# Designing a minibinder against bacterial thioredoxin

The target is bacterial thioredoxin: MTDTQQIITLNQDNFDSTISQGVTLVDFYADWCGPCRMLTPVLEEIVKVMAGKLRVGKVDIDANQKIAGTFSVTSVPTMILFKDGKEVNRLVGLRDLDGLKQFVSTVI

The starting binder is an 81-residue miniprotein: DRLERRLLRIFRRLFRRFRDRLGEYADDFERTAPRAARWHARVWRERGMDRDQIRRAIVEQYQGVPGARDELDRIVARGLR

Structure prediction before any mutation:
């Protein structure tokens, strides 16, 4: 059973279905991106704090170039907020928990 | 290529300057900086980004890193000259 307290690894097979309903925060990252590594524990915390209100996924831009291209990701980390399958906002660069909570509250 | 070489110098300097705040990546910076430089050079060249747009983009990526916000901008601006 998948629950909302876990960051979902997204790829071509599950991206569309994952973002299709509700509110989903998607982190676009790369292994060579230092700030992306620092963002991971912040994402793990927001998953817990926002359980039931927000789904969190992550996309490796090297492994998913087509998805990254579709959303015009030109910098990492880029976090895109989706509501019912549609991009409603995006944020580039490392943030702390309060910054992410403020960002997602624009939709929740 | 010229943009890629500049970005490599910038990312290496950023990794070294902020290595204590980047955690376990300190040992990997020699491998990660070239990949970061190559990817960004390709993408930003394709987008036709100018020097100021590139400067702001890099600063934006690192703006949440604790420590030296003003120094971050100086490092990037100098590396793009």
């Amino acid at each position: 059973m998948t629950d909302t307290q876990q960051i979902i690894t997204l790829n071509q097979d599950n991206f569309d279905s994952t973002i299709s309903q509700g509110v989903t925060l998607v982190d676009f990252y790369a292994d060579w991106c230092g700030p992306c590594r620092m963002l991971t524990p912040v994402l793990e915390e927001i998953v817990k704090v926002m359980a039931g209100k927000l789904r969190v996924g992550k996309v490796d831009i090297d492994a998913n170039q087509k998805i990254a291209g579709t959303f015009s990701v030109t910098s990492v980390p880029t976090m895109i907020l989706f509501k019912d399958g549609k991009e409603v906002n995006r944020l580039v660069g490392l943030r702390d928990l309060d910054g992410l909570k403020q960002f997602v509250s624009t939709v929740i | 290529d010229r943009l890629e070489r500049r970005l490599l110098r910038i990312f290496r300097r950023l990794f070294r300057r902020f290595r204590d705040r980047l955690g376990e990546y300190a040992d990997d910076f020699e491998r990660t900086a070239p990949r970061a430089a190559r990817w960004h050079a390709r993408v930003w060249r394709e987008r036709g980004m100018d020097r100021d747009q590139i400067r702001r983009a890099i600063v934006e990526q690192y703006q949440g890193v604790p420590g030296a916000r003003d120094e971050l901008d100086r490092i990037v601006a100098r590396g793009l000259r």

No experimental data stand behind these structures or binding outcomes; all are computed predictions.

Design 1. The starting binder, which serves as the reference, takes phenylalanine in place of Val65, a loop residue that grazes target Met38 and Leu94. Under this swap, the predicted interface becomes weaker. The ring rests against both residues, and binder Asp28 gains a salt bridge to target Arg37. These added contacts do not explain the loss, and the swap is dropped.

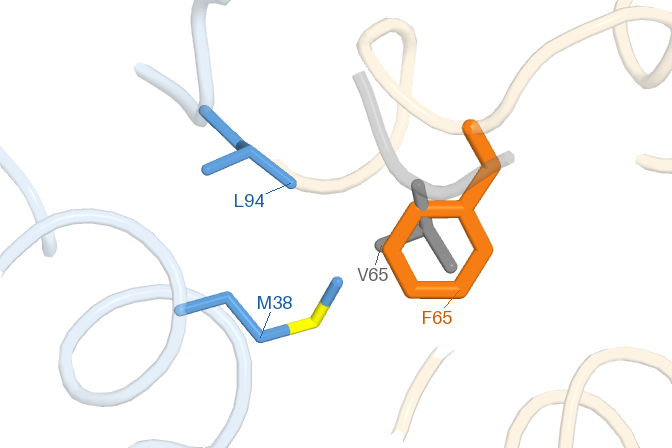
Phenylalanine in place of Val65 beside target Met38 and Leu94, with the old side chain gray, the new one orange and target residues blue. Dashes in these pictures mark polar contacts in a single prediction; the text counts only contacts that most of the models share.

Design 2. Lysine goes in place of Arg21, which brushes target Met38 from helix 1, and glycine in place of Gln61 in helix 3. The glutamine hydrogen-bonds to target Ser75, lies against Val76 and makes a backbone hydrogen bond with Leu94. The predicted call is reduced binding. Lys21 behaves like the arginine, but Gly61 only skims the surface, and the Leu94 bond shifts to binder Gln63. Losing a bonded side chain and loosening the helix probably account for the cost. Neither swap is kept.

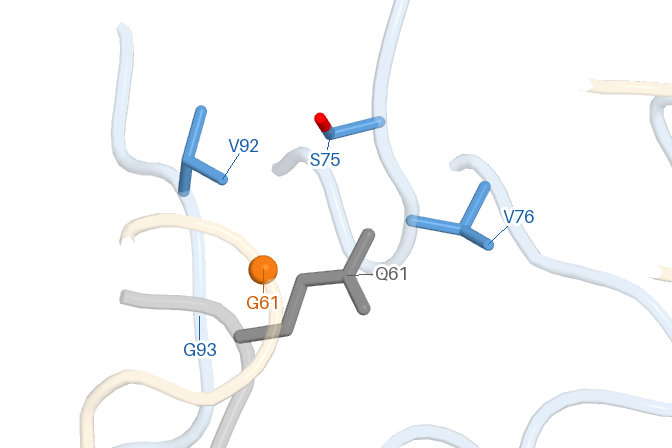
Glycine in place of Gln61, with target Ser75, Val76, Val92 and Gly93.

Design 3. Proline goes in place of Tyr25, which sits early in helix 2 against target Cys33 and Gly34. In the model, this seems not to matter for binding. Pro25 has no lasting contact, while binder Leu22 reaches target Pro35. The tyrosine's contacts appear dispensable, and proline is often tolerated near the start of a helix. The reference stays.

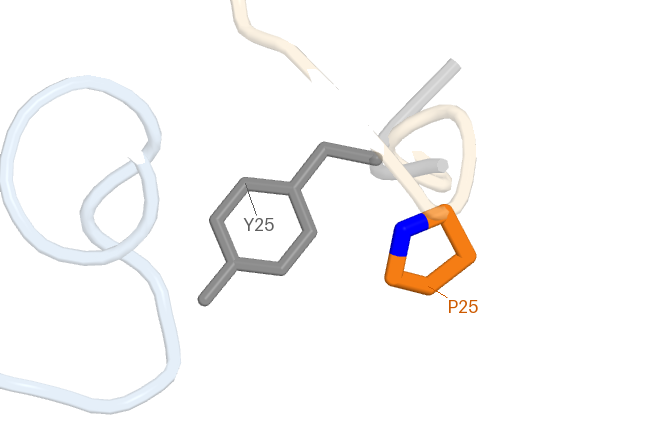
Proline in place of Tyr25, with the old binder overlaid on the new pose and no target residue near enough to draw.

Design 4. Leucine goes in place of Arg21, at the edge of target Met38, and phenylalanine in place of Tyr62, which leans on target Pro35 from helix 3. With these swaps, engagement with the target is expected to be impaired. Both new residues keep the old contacts, so the interface offers no explanation, and either swap could be responsible. Both are dropped.

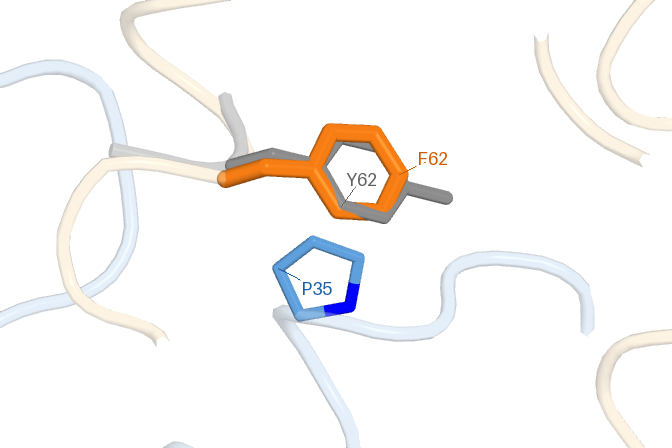
Phenylalanine in place of Tyr62, with target Pro35.

Design 5. Arginine goes in place of Thr32, which meets target Trp32 from helix 2, and methionine in place of Glu60, which meets target Val92 from helix 3. Predicted affinity stands about level with that of the reference. Both contacts survive, and Arg32 adds a hydrogen bond to the backbone of target Asp31. These positions seem to accept quite different side chains, but the pair is not adopted.

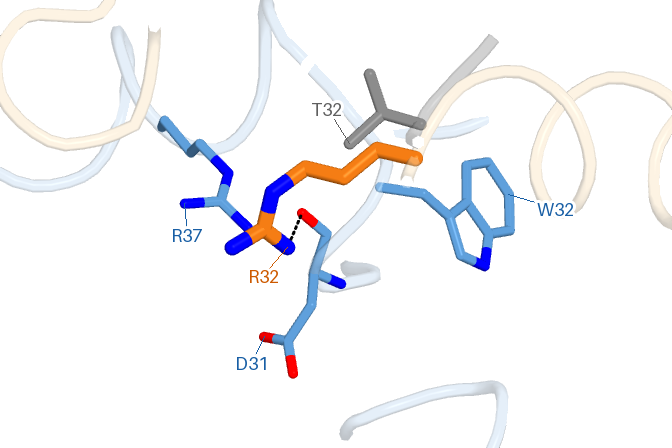
Arginine in place of Thr32, with target Asp31, Trp32 and Arg37.

Design 6. Tyrosine goes in place of Trp39 in helix 2, and alanine in place of Gln63 in a loop. The tryptophan spans target Trp32, Ile61, Thr74 and Ser75, while the glutamine grazes target Val92, Leu94 and Arg95. Under these swaps, the modelled interface becomes weaker. Tyr39 holds target Trp32 and Ile61 but loses Thr74 and Ser75, and Ala63 remains peripheral. A single ring is probably too small to cover this patch, though the alanine may contribute. The reference is unchanged.

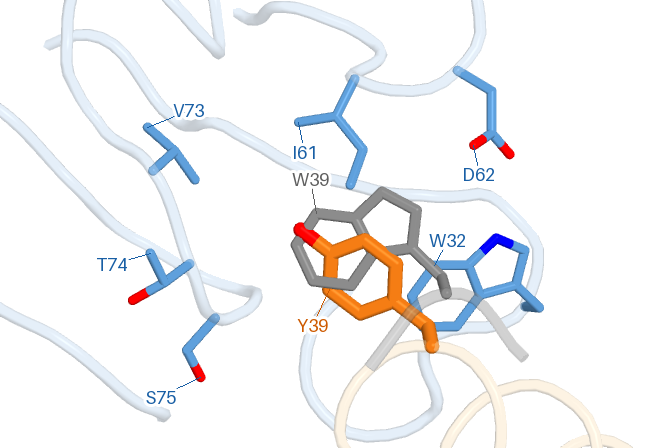
Tyrosine in place of Trp39, with target Trp32, Ile61, Thr74 and Ser75.

Design 7. Helix 2 takes threonine in place of Tyr25, which touches target Cys33 and Gly34, and asparagine in place of Thr32, which touches target Trp32. The prediction is that this does little to binding. Thr25 makes no persistent contact, and Asn32 still meets the tryptophan. As in design 3, the ring at position 25 appears to contribute little. Neither swap goes forward.

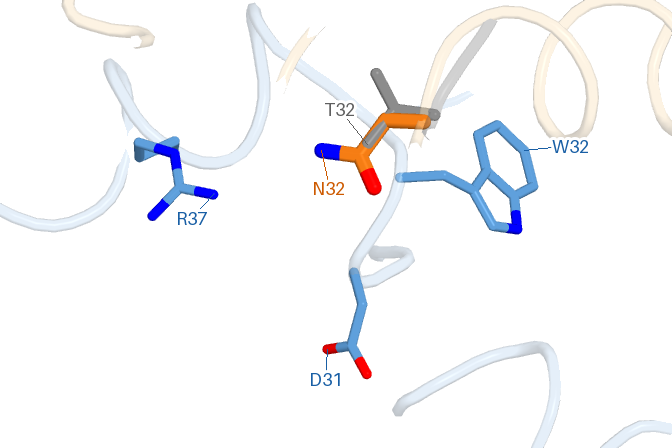
Asparagine in place of Thr32, with target Asp31, Trp32 and Arg37.

Design 8. Valine goes in place of Arg35 in helix 2, and histidine in place of Trp39. The arginine lies along target Trp32 and forms a salt bridge with target Asp62; the tryptophan covers target Trp32, Ile61, Thr74 and Ser75. In the model, the pair seems to hurt binding badly. Both new residues touch only target Trp32, and binder Trp44 loses its hydrogen bond to the backbone of target Thr74. The missing charge pair and the smaller ring probably both matter. The swaps are discarded.

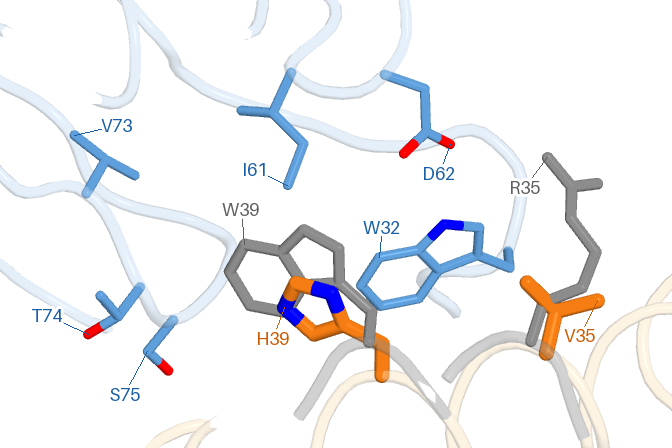
Histidine in place of Trp39 and valine in place of Arg35, with target Trp32, Ile61, Asp62 and Thr74.

Design 9. Threonine goes in place of Val65, the loop residue in light contact with target Met38 and Leu94. If the binder takes on this swap, its predicted engagement is preserved. Thr65 touches the same pair just as lightly, while binder Phe18, Arg21 and Tyr62 settle against target Met38. A similarly shaped side chain at so slight a contact plausibly changes little. The reference stays.

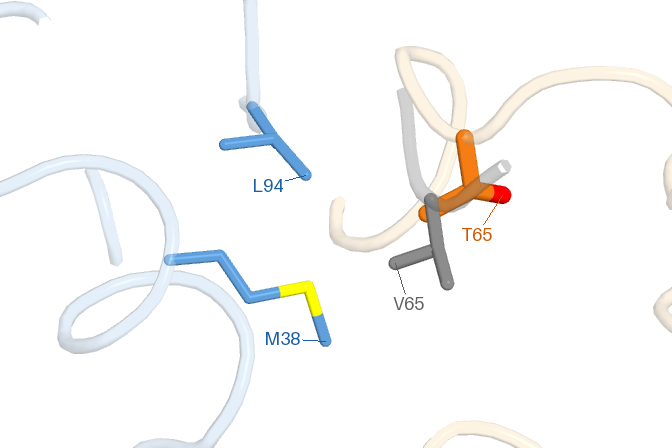
Threonine in place of Val65, with target Met38 and Leu94.

Design 10. Glutamate goes in place of Thr32, next to target Trp32, and arginine in place of Trp39, which bridges target Trp32, Ile61, Thr74 and Ser75. Predicted affinity falls far below that of the reference. Glu32 forms a salt bridge with target Arg37, and Arg39 forms one with target Asp62, but of its old partners position 39 keeps only target Trp32. Exposed charge pairs probably cannot replace a broad, buried ring, although the glutamate may carry a cost of its own. Both swaps are dropped.

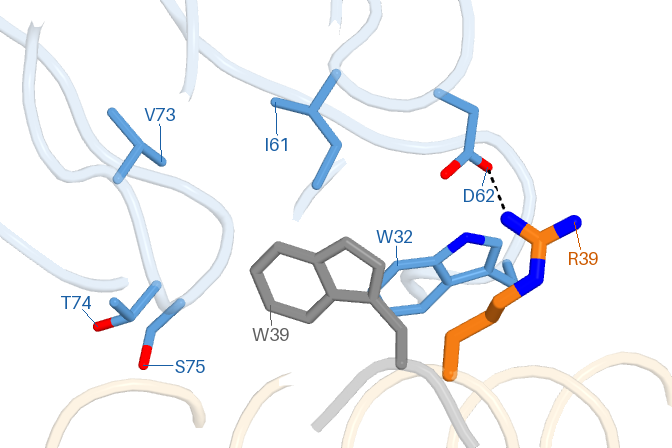
Arginine in place of Trp39, with target Trp32, Ile61, Asp62, Thr74 and Ser75.

Design 11. Helix 2 takes tyrosine in place of Ala36, which touches only target Trp32, and glutamine in place of Arg47, which rests on target Thr74. Under these swaps, the predicted interface becomes stronger. Tyr36 lies against target Trp32, Cys33 and Pro35 and hydrogen-bonds to the backbone of target Val76, while Gln47 keeps the Thr74 contact. The ring likely fills space that alanine leaves empty, though neither swap is tested alone. This design becomes the reference.

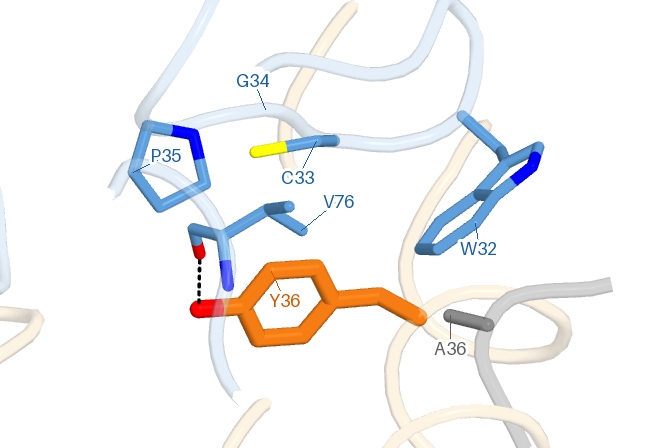
Tyrosine in place of Ala36, with target Trp32, Cys33, Gly34, Pro35 and Val76.

Design 12. Phenylalanine goes in place of Arg35, which flanks target Trp32 and pairs with target Asp62. The predicted call is sharply reduced binding. Phe35 still meets the tryptophan, but the salt bridge is gone, and a new hydrogen bond from binder His40 to target Ser75 does not compensate. This lone swap shows that the arginine matters in the model, probably through its charge. It is not kept.

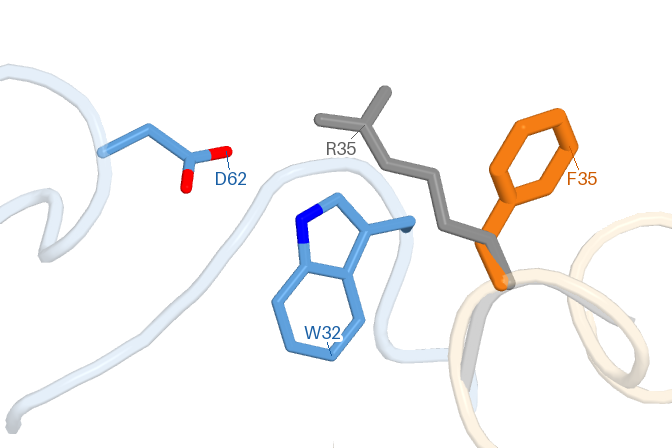
Phenylalanine in place of Arg35, with target Trp32 and Asp62.

Design 13. Serine goes in place of Thr32, which in this reference touches target Trp32 and hydrogen-bonds to the backbone of target Gly34. Leucine goes in place of Arg35, the partner of target Trp32 and Asp62. The calculations suggest that this hurts binding severely. Ser32 keeps the hydrogen bond but loses the tryptophan, and Leu35 keeps the tryptophan but loses the salt bridge. Given design 12, removing the arginine may be explanation enough. The reference stands.

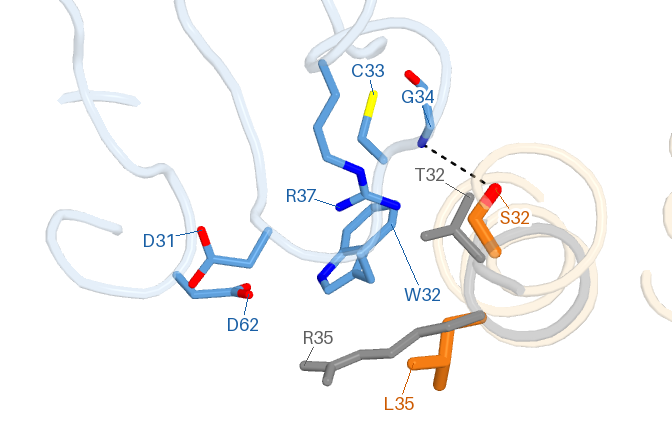
Serine in place of Thr32 and leucine in place of Arg35, with target Trp32, Gly34 and Asp62.

Design 14. Isoleucine goes in place of Leu22, which lies against target Met38 from helix 1, and phenylalanine in place of Val65, which now grazes only target Leu94. With these swaps, engagement is expected to be enhanced. Ile22 eases away from target Met38, Phe65 sits firmly on target Leu94, and binder Tyr36 loses its hydrogen bond to target Val76. The same phenylalanine fares worse in design 1, so any benefit from it presumably depends on Ile22 or the swaps of design 11. Both swaps carry forward into a new reference.

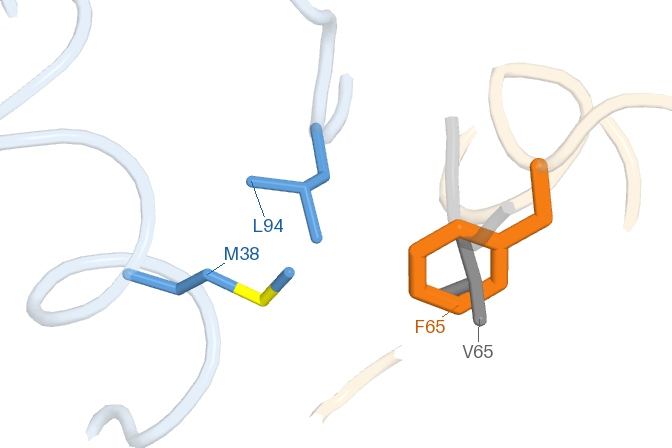
Phenylalanine in place of Val65 near target Met38 and Leu94, with the old binder overlaid on the new pose.

Design 15. Methionine goes in place of Phe65, the loop residue resting on target Leu94. Computed affinity stands roughly level with that of the reference. Met65 finds no stable contact, which suggests that the ring's contact with Leu94 is not by itself the source of the gain in design 14. Phe65 is retained.

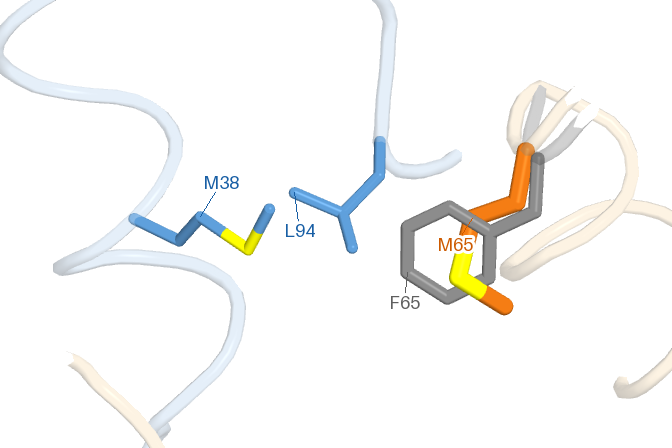
Methionine in place of Phe65, with target Met38 and Leu94.

Design 16. Helix 2 takes glutamate in place of both Asp28, which touches target Arg37, and Thr32, which touches target Trp32 and hydrogen-bonds to the Gly34 backbone. Under these swaps, the predicted interface becomes much weaker. Both glutamates form salt bridges with target Arg37, but the Gly34 bond disappears. Two long acidic side chains may compete for one arginine, and Glu32 also features in the large loss of design 10, though it is never tested alone. Neither swap is kept.

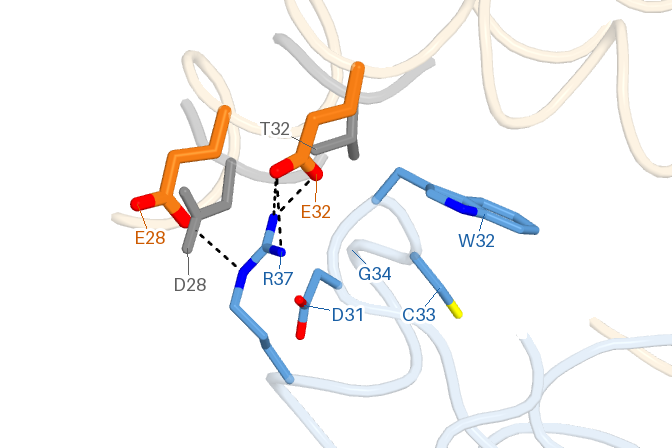
Glutamate in place of Asp28 and Thr32, with target Trp32, Gly34 and Arg37.

Design 17. Glutamine goes in place of Arg31, a helix 2 residue close to the like charge of target Arg37. Tyrosine goes in place of Arg35, which contacts target Trp32 and pairs with target Asp62. The forecast is greatly reduced binding. Gln31 makes no regular contact, Tyr35 keeps only the tryptophan, and binder Phe29 comes away from target Pro35 and Met38. Any relief of repulsion is probably outweighed by losing the arginine at position 35. Both swaps are dropped.

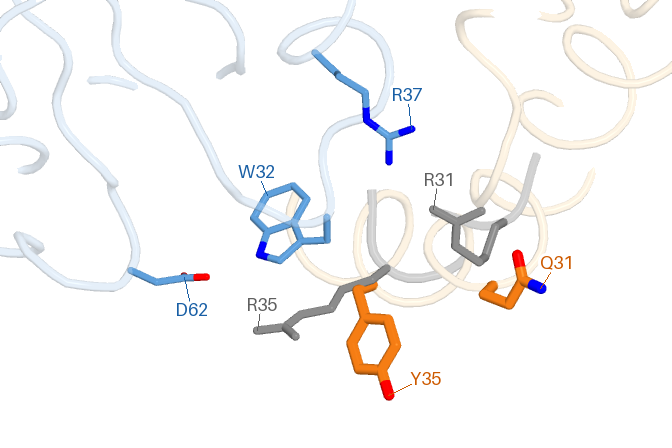
Glutamine in place of Arg31 and tyrosine in place of Arg35, with target Trp32, Arg37 and Asp62.

Design 18. Phenylalanine goes in place of Pro66, a loop residue with no consistent target contact. In the model, this seems to help binding. Phe66 does not hold on to the target either, but its neighbor Phe65 now also reaches target Met38, Arg95 and Asp96. The effect is probably indirect, with removal of the rigid proline letting the loop settle against the target. The swap is kept.

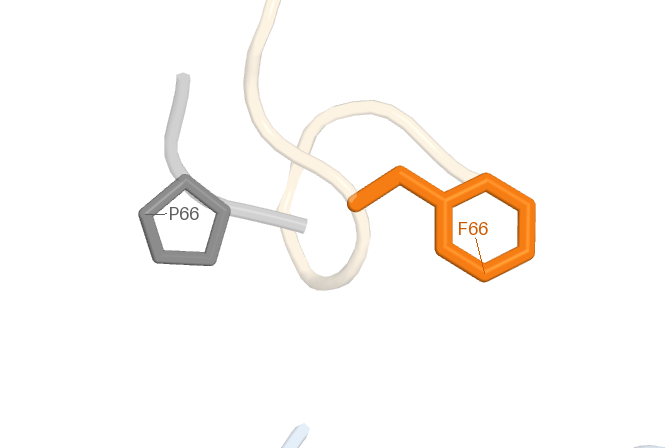
Phenylalanine in place of Pro66, with the old binder overlaid on the new pose and no target residue near enough to draw.

Design 18 is the best overall, with a confidently modelled interface and predicted binding far better than at the start. It carries isoleucine in place of Leu22, tyrosine in place of Ala36, glutamine in place of Arg47, and phenylalanine in place of both Val65 and Pro66.

Its sequence is: DRLERRLLRIFRRLFRRFRDRIGEYADDFERTAPRYARWHARVWREQGMDRDQIRRAIVEQYQGFFGARDELDRIVARGLR

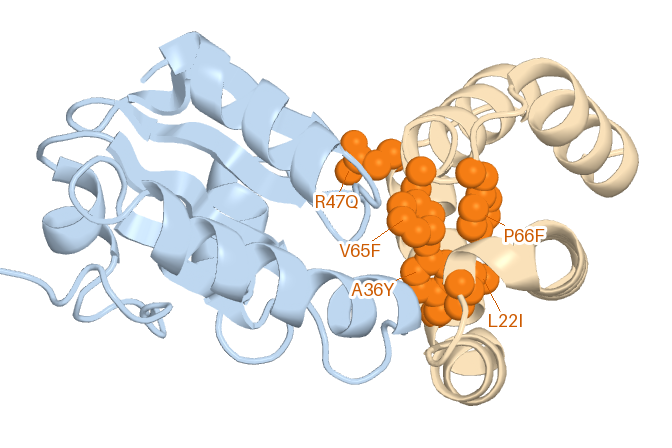
The final complex, with the target pale blue, the binder pale orange and side chains that differ from the start as orange spheres.

The predictions favor a binder whose helix 2 surrounds target Trp32. Binder position 39 suits tryptophan, broad enough to reach target Ile61, Thr74 and Ser75. Position 36 appears to suit tyrosine, whose ring covers target Cys33 and Pro35. Position 35 wants arginine: every design replacing it fares far worse, probably for lack of a positive charge near target Asp62, although that salt bridge is not seen in the final model.

Binder Gln61, with its backbone bond to target Leu94, looks worth keeping. Phenylalanine at 66 is favored over proline, apparently because it helps Phe65 lie across target Met38, Leu94, Arg95 and Asp96. Positions 25 and 60 appear tolerant, and position 32 accepts threonine, asparagine or arginine.

The predictions argue against smaller rings or arginine at 39, uncharged residues at 35 and, less certainly, glycine at 61 and glutamate at 32. Extra salt bridges to target Arg37 are no sure route to improvement, since they turn up in several designs predicted to bind worse.